The target is a DUF4440 domain-containing protein from Chitinophaga: MKKCLLVIGFCLFVMNSFSQSAPDTDTKDFEQFWSKWQTAIVKKDFNTVSQYIDFPLVVKKGEGTNSVMTVARKDFTIFFKQFLDQPAPGTPGENRFATLKGKKLLDEEDRMWIEKELATVGDFEFQKVDGKWKLIYIYDIPTETFAGK

The starting design is a 74-residue minibinder: MPEHIKAAQEIKEEAKAKGLSEEELFNKLVEAFEYFKGRINKHELKRFIYEAAKAMEANGLPYELLVEALKAQL

Computed backbone of the complex, before any changes:
Amino acid sequence: MKKCLLVIGFCLFVMNSFSQSAPDTDTKDFEQFWSKWQTAIVKKDFNTVSQYIDFPLVVKKGEGTNSVMTVARKDFTIFFKQFLDQPAPGTPGENRFATLKGKKLLDEEDRMWIEKELATVGDFEFQKVDGKWKLIYIYDIPTETFAGK
Amino acid sequence: MPEHIKAAQEIKEEAKAKGLSEEELFNKLVEAFEYFKGRINKHELKRFIYEAAKAMEANGLPYELLVEALKAQL
């Protein structure tokens, strides 16, 4: 038996204090926010979208790298338009905008990643900041997203 | 089919065929997760965690401790 199994068993004990399933009301609270978030993006109302961001926005660039960048409020609209034009991971023939347009409702897999004050949907990570849901991270941006654009 | 999704599904079917215990299935899924950690991005690791939960469920086993363990290592 590998020693890493013992380490994971120990981590389970420690992590049970931090990893709780959200009550139904907390899940519905995030789902109401998601509806507003998704609607603003579909309408391309980037002023409204930017109100849901905890600036500076942290963006993880590239696969298998620890490179991060930040996006200031003044740069967000240009950045986010380019992000929405990227090919969607795991969905051939769609950009991220098309995938988001089709995800008005969250599904069972999405709800697995909704907690009281932290939620992940796709490459978006949200956290409650002063009682309001805010986007804090975007993950897995291809390295060339801003190259030559 | 992505390699990590295929692996989770193969472990699910092996568990059914061999009647693996909860501990045996848990350990196989953790080992697969550790193999893919550092090899695929966080988004695809989250897809693996969902498939791992479905593997436990398909074998009539509770999955909450597995999911919490894998989330902690993400």

The site comprises a helical stretch of the target (E108, E109, M112, W113), the strand residues T120 and Y139, and neighbouring loops. The binder meets it mainly through helices 3 and 4. All structures and binding effects described here are computed, not measured. Each variant is made from, and compared with, the template: the best design up to that point.

The first variant combines K46V and K71W. Both lysines lie against target W113; K46 also hydrogen-bonds to T120, while K71 bonds to the M112 backbone and forms a salt bridge with E115. The variant ranks worse and has no reliable binding pose. The lost polar groups may matter, but the edits cannot be separated.

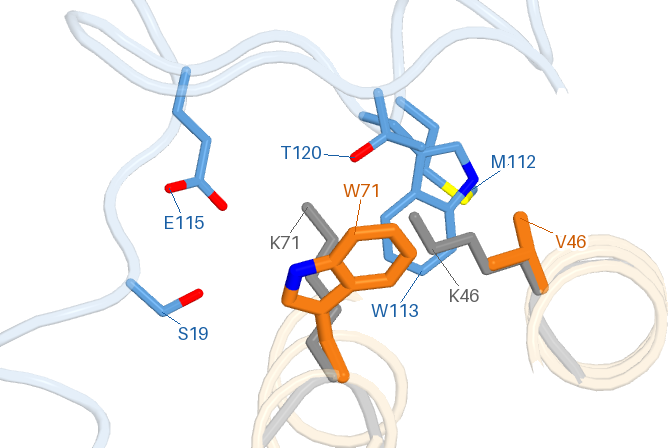
K46V and K71W are overlaid on the template pose near target M112, W113, E115 and T120, with old side chains gray, new ones orange and target residues blue. Each close-up shows one of several predicted models, with close polar atoms joined by dashes; the discussion ignores those that don't recur across predictions.

I40T alters a binder loop residue with no stable target contact. The predicted effect is neutral. Threonine finds no partner either, and the binder shifts, losing its K71 salt bridge to E115, which suggests that this bridge is dispensable.

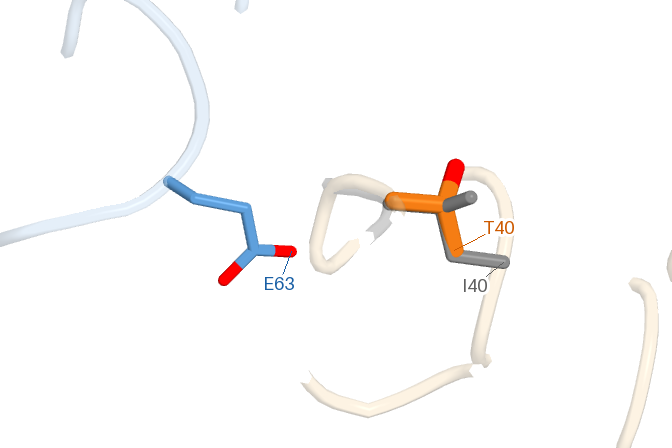
I40T is shown near target E63, with the template overlaid on the new pose.

F26Y adds a hydroxyl in helix 2, where the phenylalanine does not consistently reach the target. The ranking hardly moves. Tyrosine is equally unengaged, although in the adjusted pose binder Y50 hydrogen-bonds to target E108.

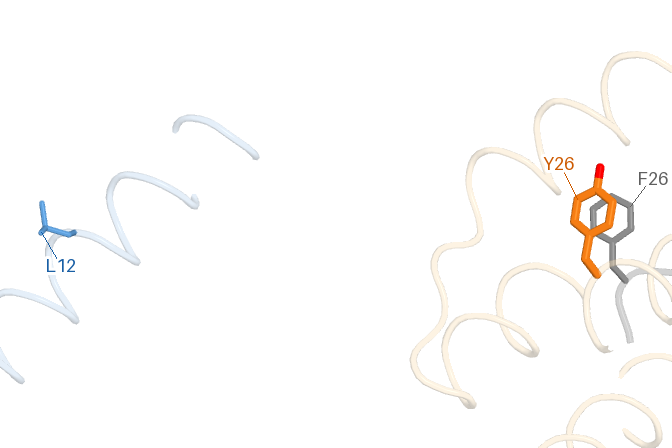
F26Y is shown near target L12.

Y50F removes the hydroxyl from a helix 3 ring resting on target E108, E109 and M112. The edit is predicted to stabilize the complex and enters the template. Phenylalanine keeps the same neighbours, while a shift brings binder V67 onto M112 and breaks the bridge from K71 to E115. Ring packing, rather than hydrogen bonding, seems to be what this patch rewards.

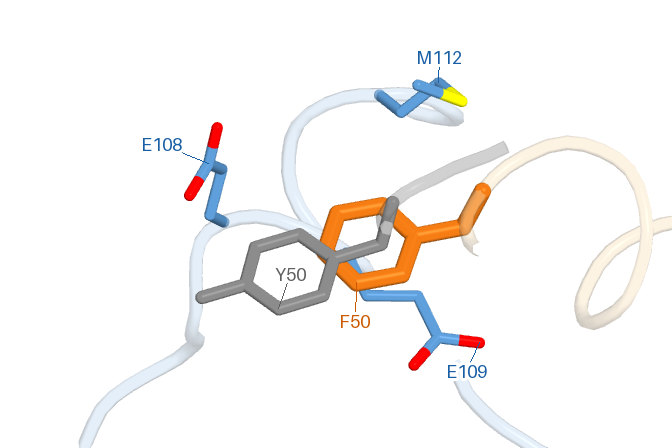
Y50F is shown with target E108, E109 and M112.

I40T is now applied to the new template, where I40 grazes target E63. The variant ranks about the same. Threonine makes no lasting contact, and binder V67 leaves M112 at no evident cost.

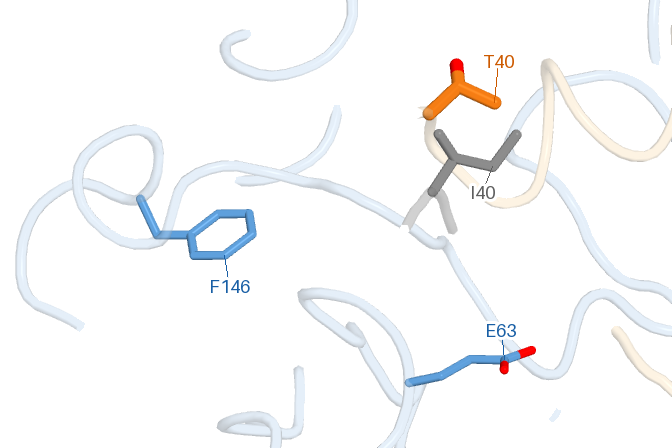
I40T is shown near target E63 and F146.

K42V and V67W replace a helix 3 lysine that brushes target Y139 and a helix 4 valine that contacts M112. Together they are expected to hurt. V42 rests on Y139 and W67 reaches M112 and W113, but binder K71 trades its bond to the M112 backbone for the E115 salt bridge. That trade may outweigh the added packing, though neither edit can be singled out.

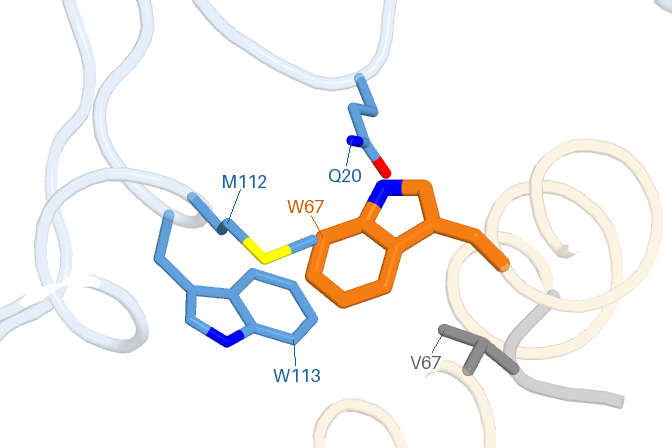
V67W is shown with target Q20, M112 and W113.

I40V and I49F change the loop residue beside target E63 and a helix 3 isoleucine set against W113. The predicted effect is strongly negative, and the binder cannot be placed with confidence. A rigid phenyl ring may be too bulky beside W113, although this variant alone cannot assign the cause.

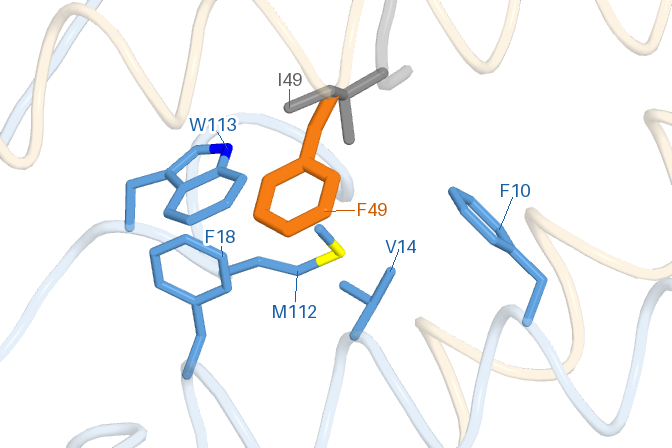
I49F is shown with target F10, V14, F18, M112 and W113.

A69K puts a charge on helix 4, replacing an alanine without a regular target partner. Predicted binding is essentially unchanged. The lysine also stays free, which probably explains the tolerance, while binder V67 slips off M112.

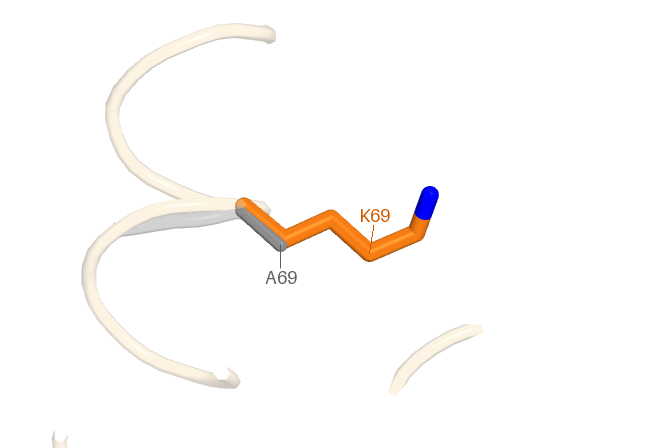
A69K is shown with the template overlaid on the new pose and no target residue close enough to draw.

K71F replaces the helix 4 lysine that lies along target W113 and bonds to the M112 backbone. The variant is expected to be a much weaker binder, and no dependable pose emerges. A phenyl ring could cover tryptophan but cannot donate a hydrogen bond, a likely source of the loss.

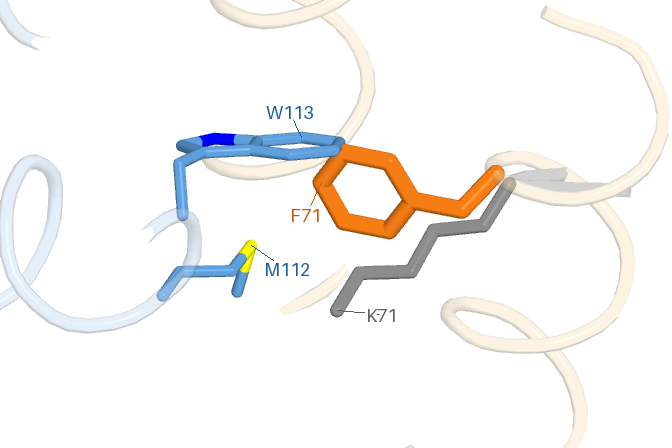
K71F is overlaid on the template pose beside target M112 and W113.

R47W exchanges a helix 3 arginine in marginal contact with target E109. It ranks far worse, leaving the pose uncertain. So light a contact does not explain the result; positive charge near the acidic helix may matter, or the indole may not fit.

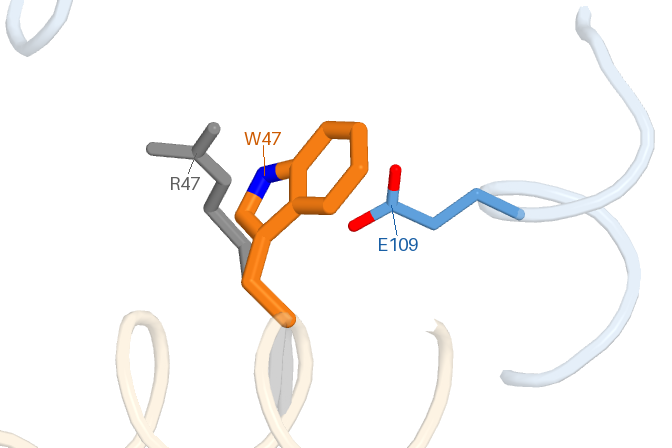
R47W is overlaid on the template pose beside target E109.

I40V and L74K alter the loop residue near target E63 and the terminal leucine on W113. The pair is predicted to be neutral. V40 makes no persistent contact, K74 still leans on W113, presumably through its methylene groups, and binder R47 gains a salt bridge to E109. The tolerance of I40V here points to I49F as the damaging edit in the earlier pair.

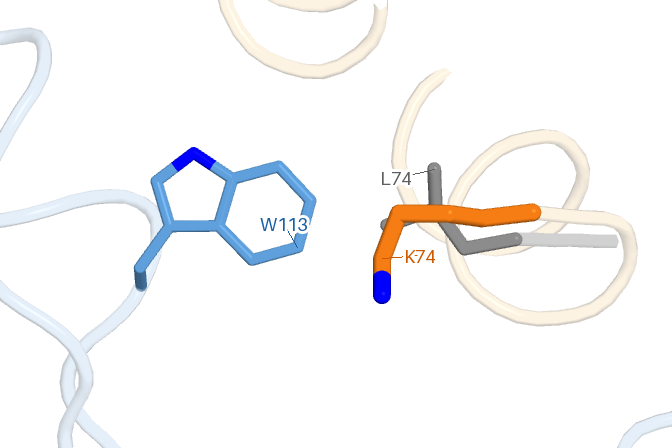
L74K is shown beside target W113, with the template overlaid on the new pose.

K71I substitutes a branched aliphatic side chain for the lysine that engages target W113 and the M112 backbone. It is predicted to destabilize the complex severely, and yields no trustworthy pose. Like phenylalanine and tryptophan, isoleucine lacks lysine's flexible stem and terminal amine, which appear to serve the two target residues at once.

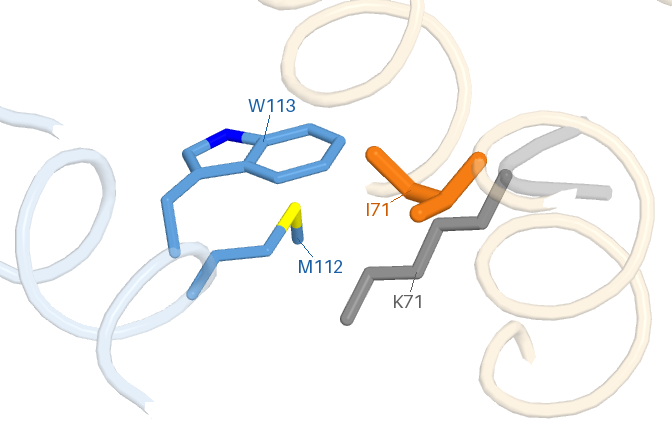
K71I is overlaid on the template pose beside target M112 and W113.

K46L and F50K replace the lysine contacting target W113 and T120 and the ring covering E108, E109 and M112. The predicted effect is negative, with no well-defined pose. Losing the T120 hydrogen bond, the ring packing or both could be responsible; a positive charge offered to the glutamates evidently does not compensate.

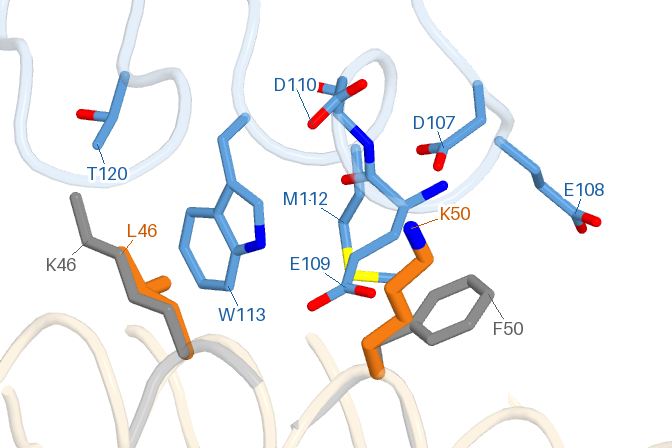
K46L and F50K are overlaid on the template pose near target E108, E109, M112, W113 and T120.

I49L moves the branch point of a side chain that sits against target W113. The edit is expected to hurt greatly, and the binder's placement becomes unreliable. Since leucine and phenylalanine are both hydrophobic, the position probably depends on the particular shape of isoleucine.

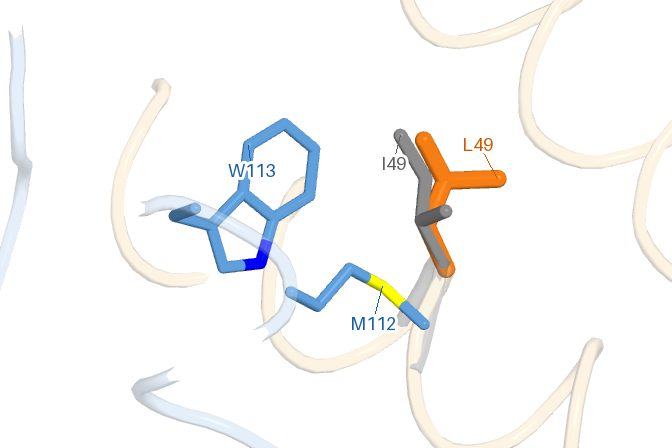
I49L is overlaid on the template pose beside target M112 and W113.

H43I replaces a helix 3 histidine that touches target G122 and hydrogen-bonds to its backbone. The variant ranks better and becomes the template. The binder resettles with I43 against target Y139 and I40 against F146, suggesting that nonpolar contact with these rings is worth more than the lost bond.

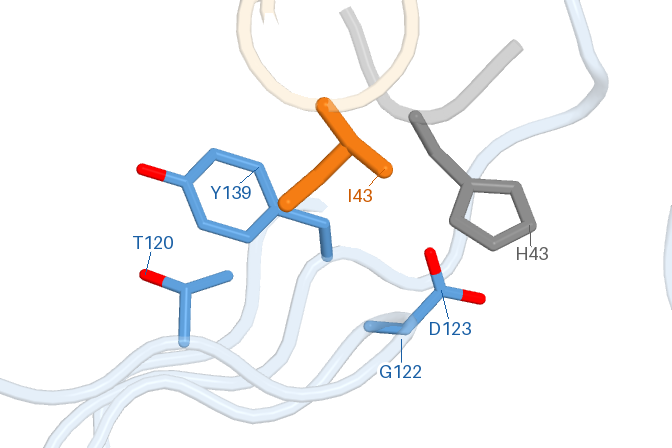
H43I is shown with target T120, G122, D123 and Y139.

K42P and I43V change adjacent residues at the start of helix 3, both now in contact with target Y139. The predicted effect is strongly positive, and both edits are carried forward. P42 meets Y139, I141 and F146, V43 spans G122 and Y139, and binder N41 takes over from I40 on F146. Proline suits the first turn of a helix, and two compact side chains may nest more closely in this hydrophobic patch, but their separate contributions are unknown.

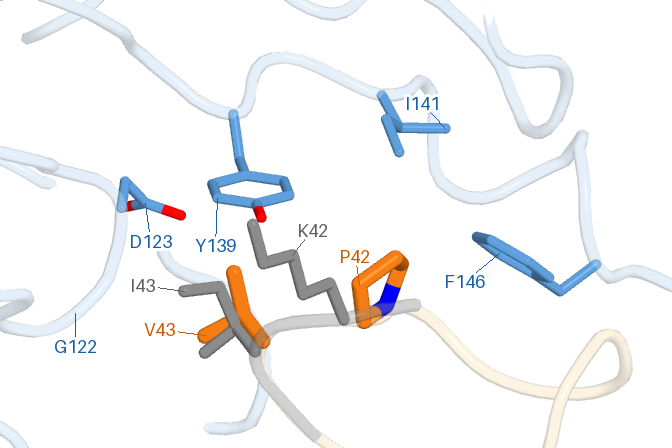
K42P and I43V are shown with target G122, Y139, I141 and F146, with the template overlaid on the new pose.

N41Q lengthens the loop amide resting on target F146. The ranking is about level, so the template stands. Glutamine keeps that contact and bonds to the I141 backbone, and binder V43 reaches P89. However, P42 loses F146 and V43 loses Y139, so gains and losses may cancel.

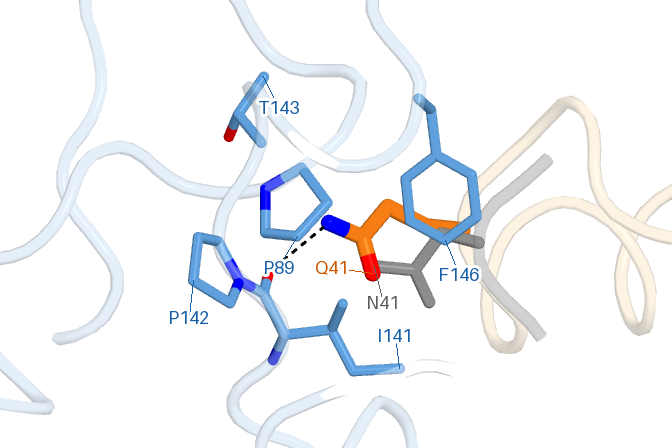
N41Q is shown with target P89, I141 and F146.

F26M replaces the helix 2 ring, which in this template touches target V7. No appreciable change in binding is predicted, and the edit is not retained. Methionine contacts I8 instead, and binder L65 gains target L12 and M15, suggesting that packing in this region is adaptable.

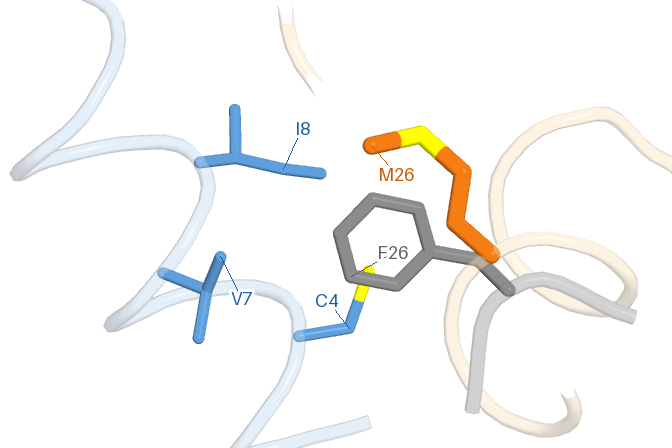
F26M is shown with target C4, V7 and I8.

The best design overall carries K42P, H43V and Y50F, has a confidently modelled interface and is expected to be a much stronger binder than the start: MPEHIKAAQEIKEEAKAKGLSEEELFNKLVEAFEYFKGRINPVELKRFIFEAAKAMEANGLPYELLVEALKAQL

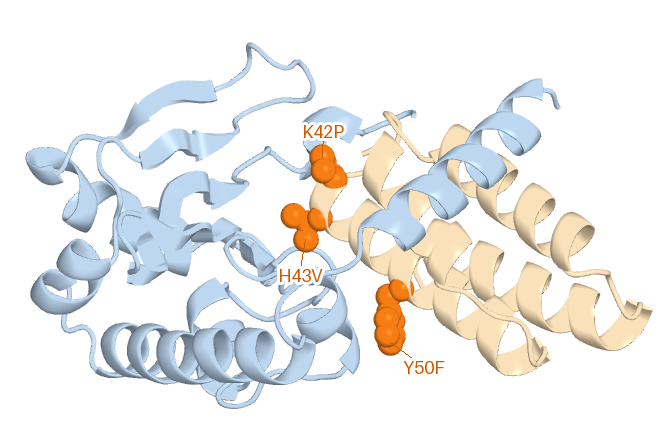
The final complex is shown with the target pale blue, the binder pale orange and the side chains changed by K42P, H43V and Y50F as orange spheres.

The predictions favor a binder that holds two patches of this target. At target M112 and W113, they call for isoleucine at binder position 49 and lysine at 71, with its bond to the target backbone intact, while phenylalanine at 50 covers E108, E109 and M112. Binder R47 is best retained near E109, as is K46 near W113 and T120, although the evidence for K46 comes only from paired edits. At target Y139, I141 and F146, the preference is for compact nonpolar residues, with proline at 42 and valine at 43 the best combination tried.

Binder positions 26, 40, 41, 69 and 74 appear tolerant but offer no predicted gain from the edits tried. The changes to avoid are hydrophobic replacements for K71, a differently shaped side chain at 49 and tryptophan at 47.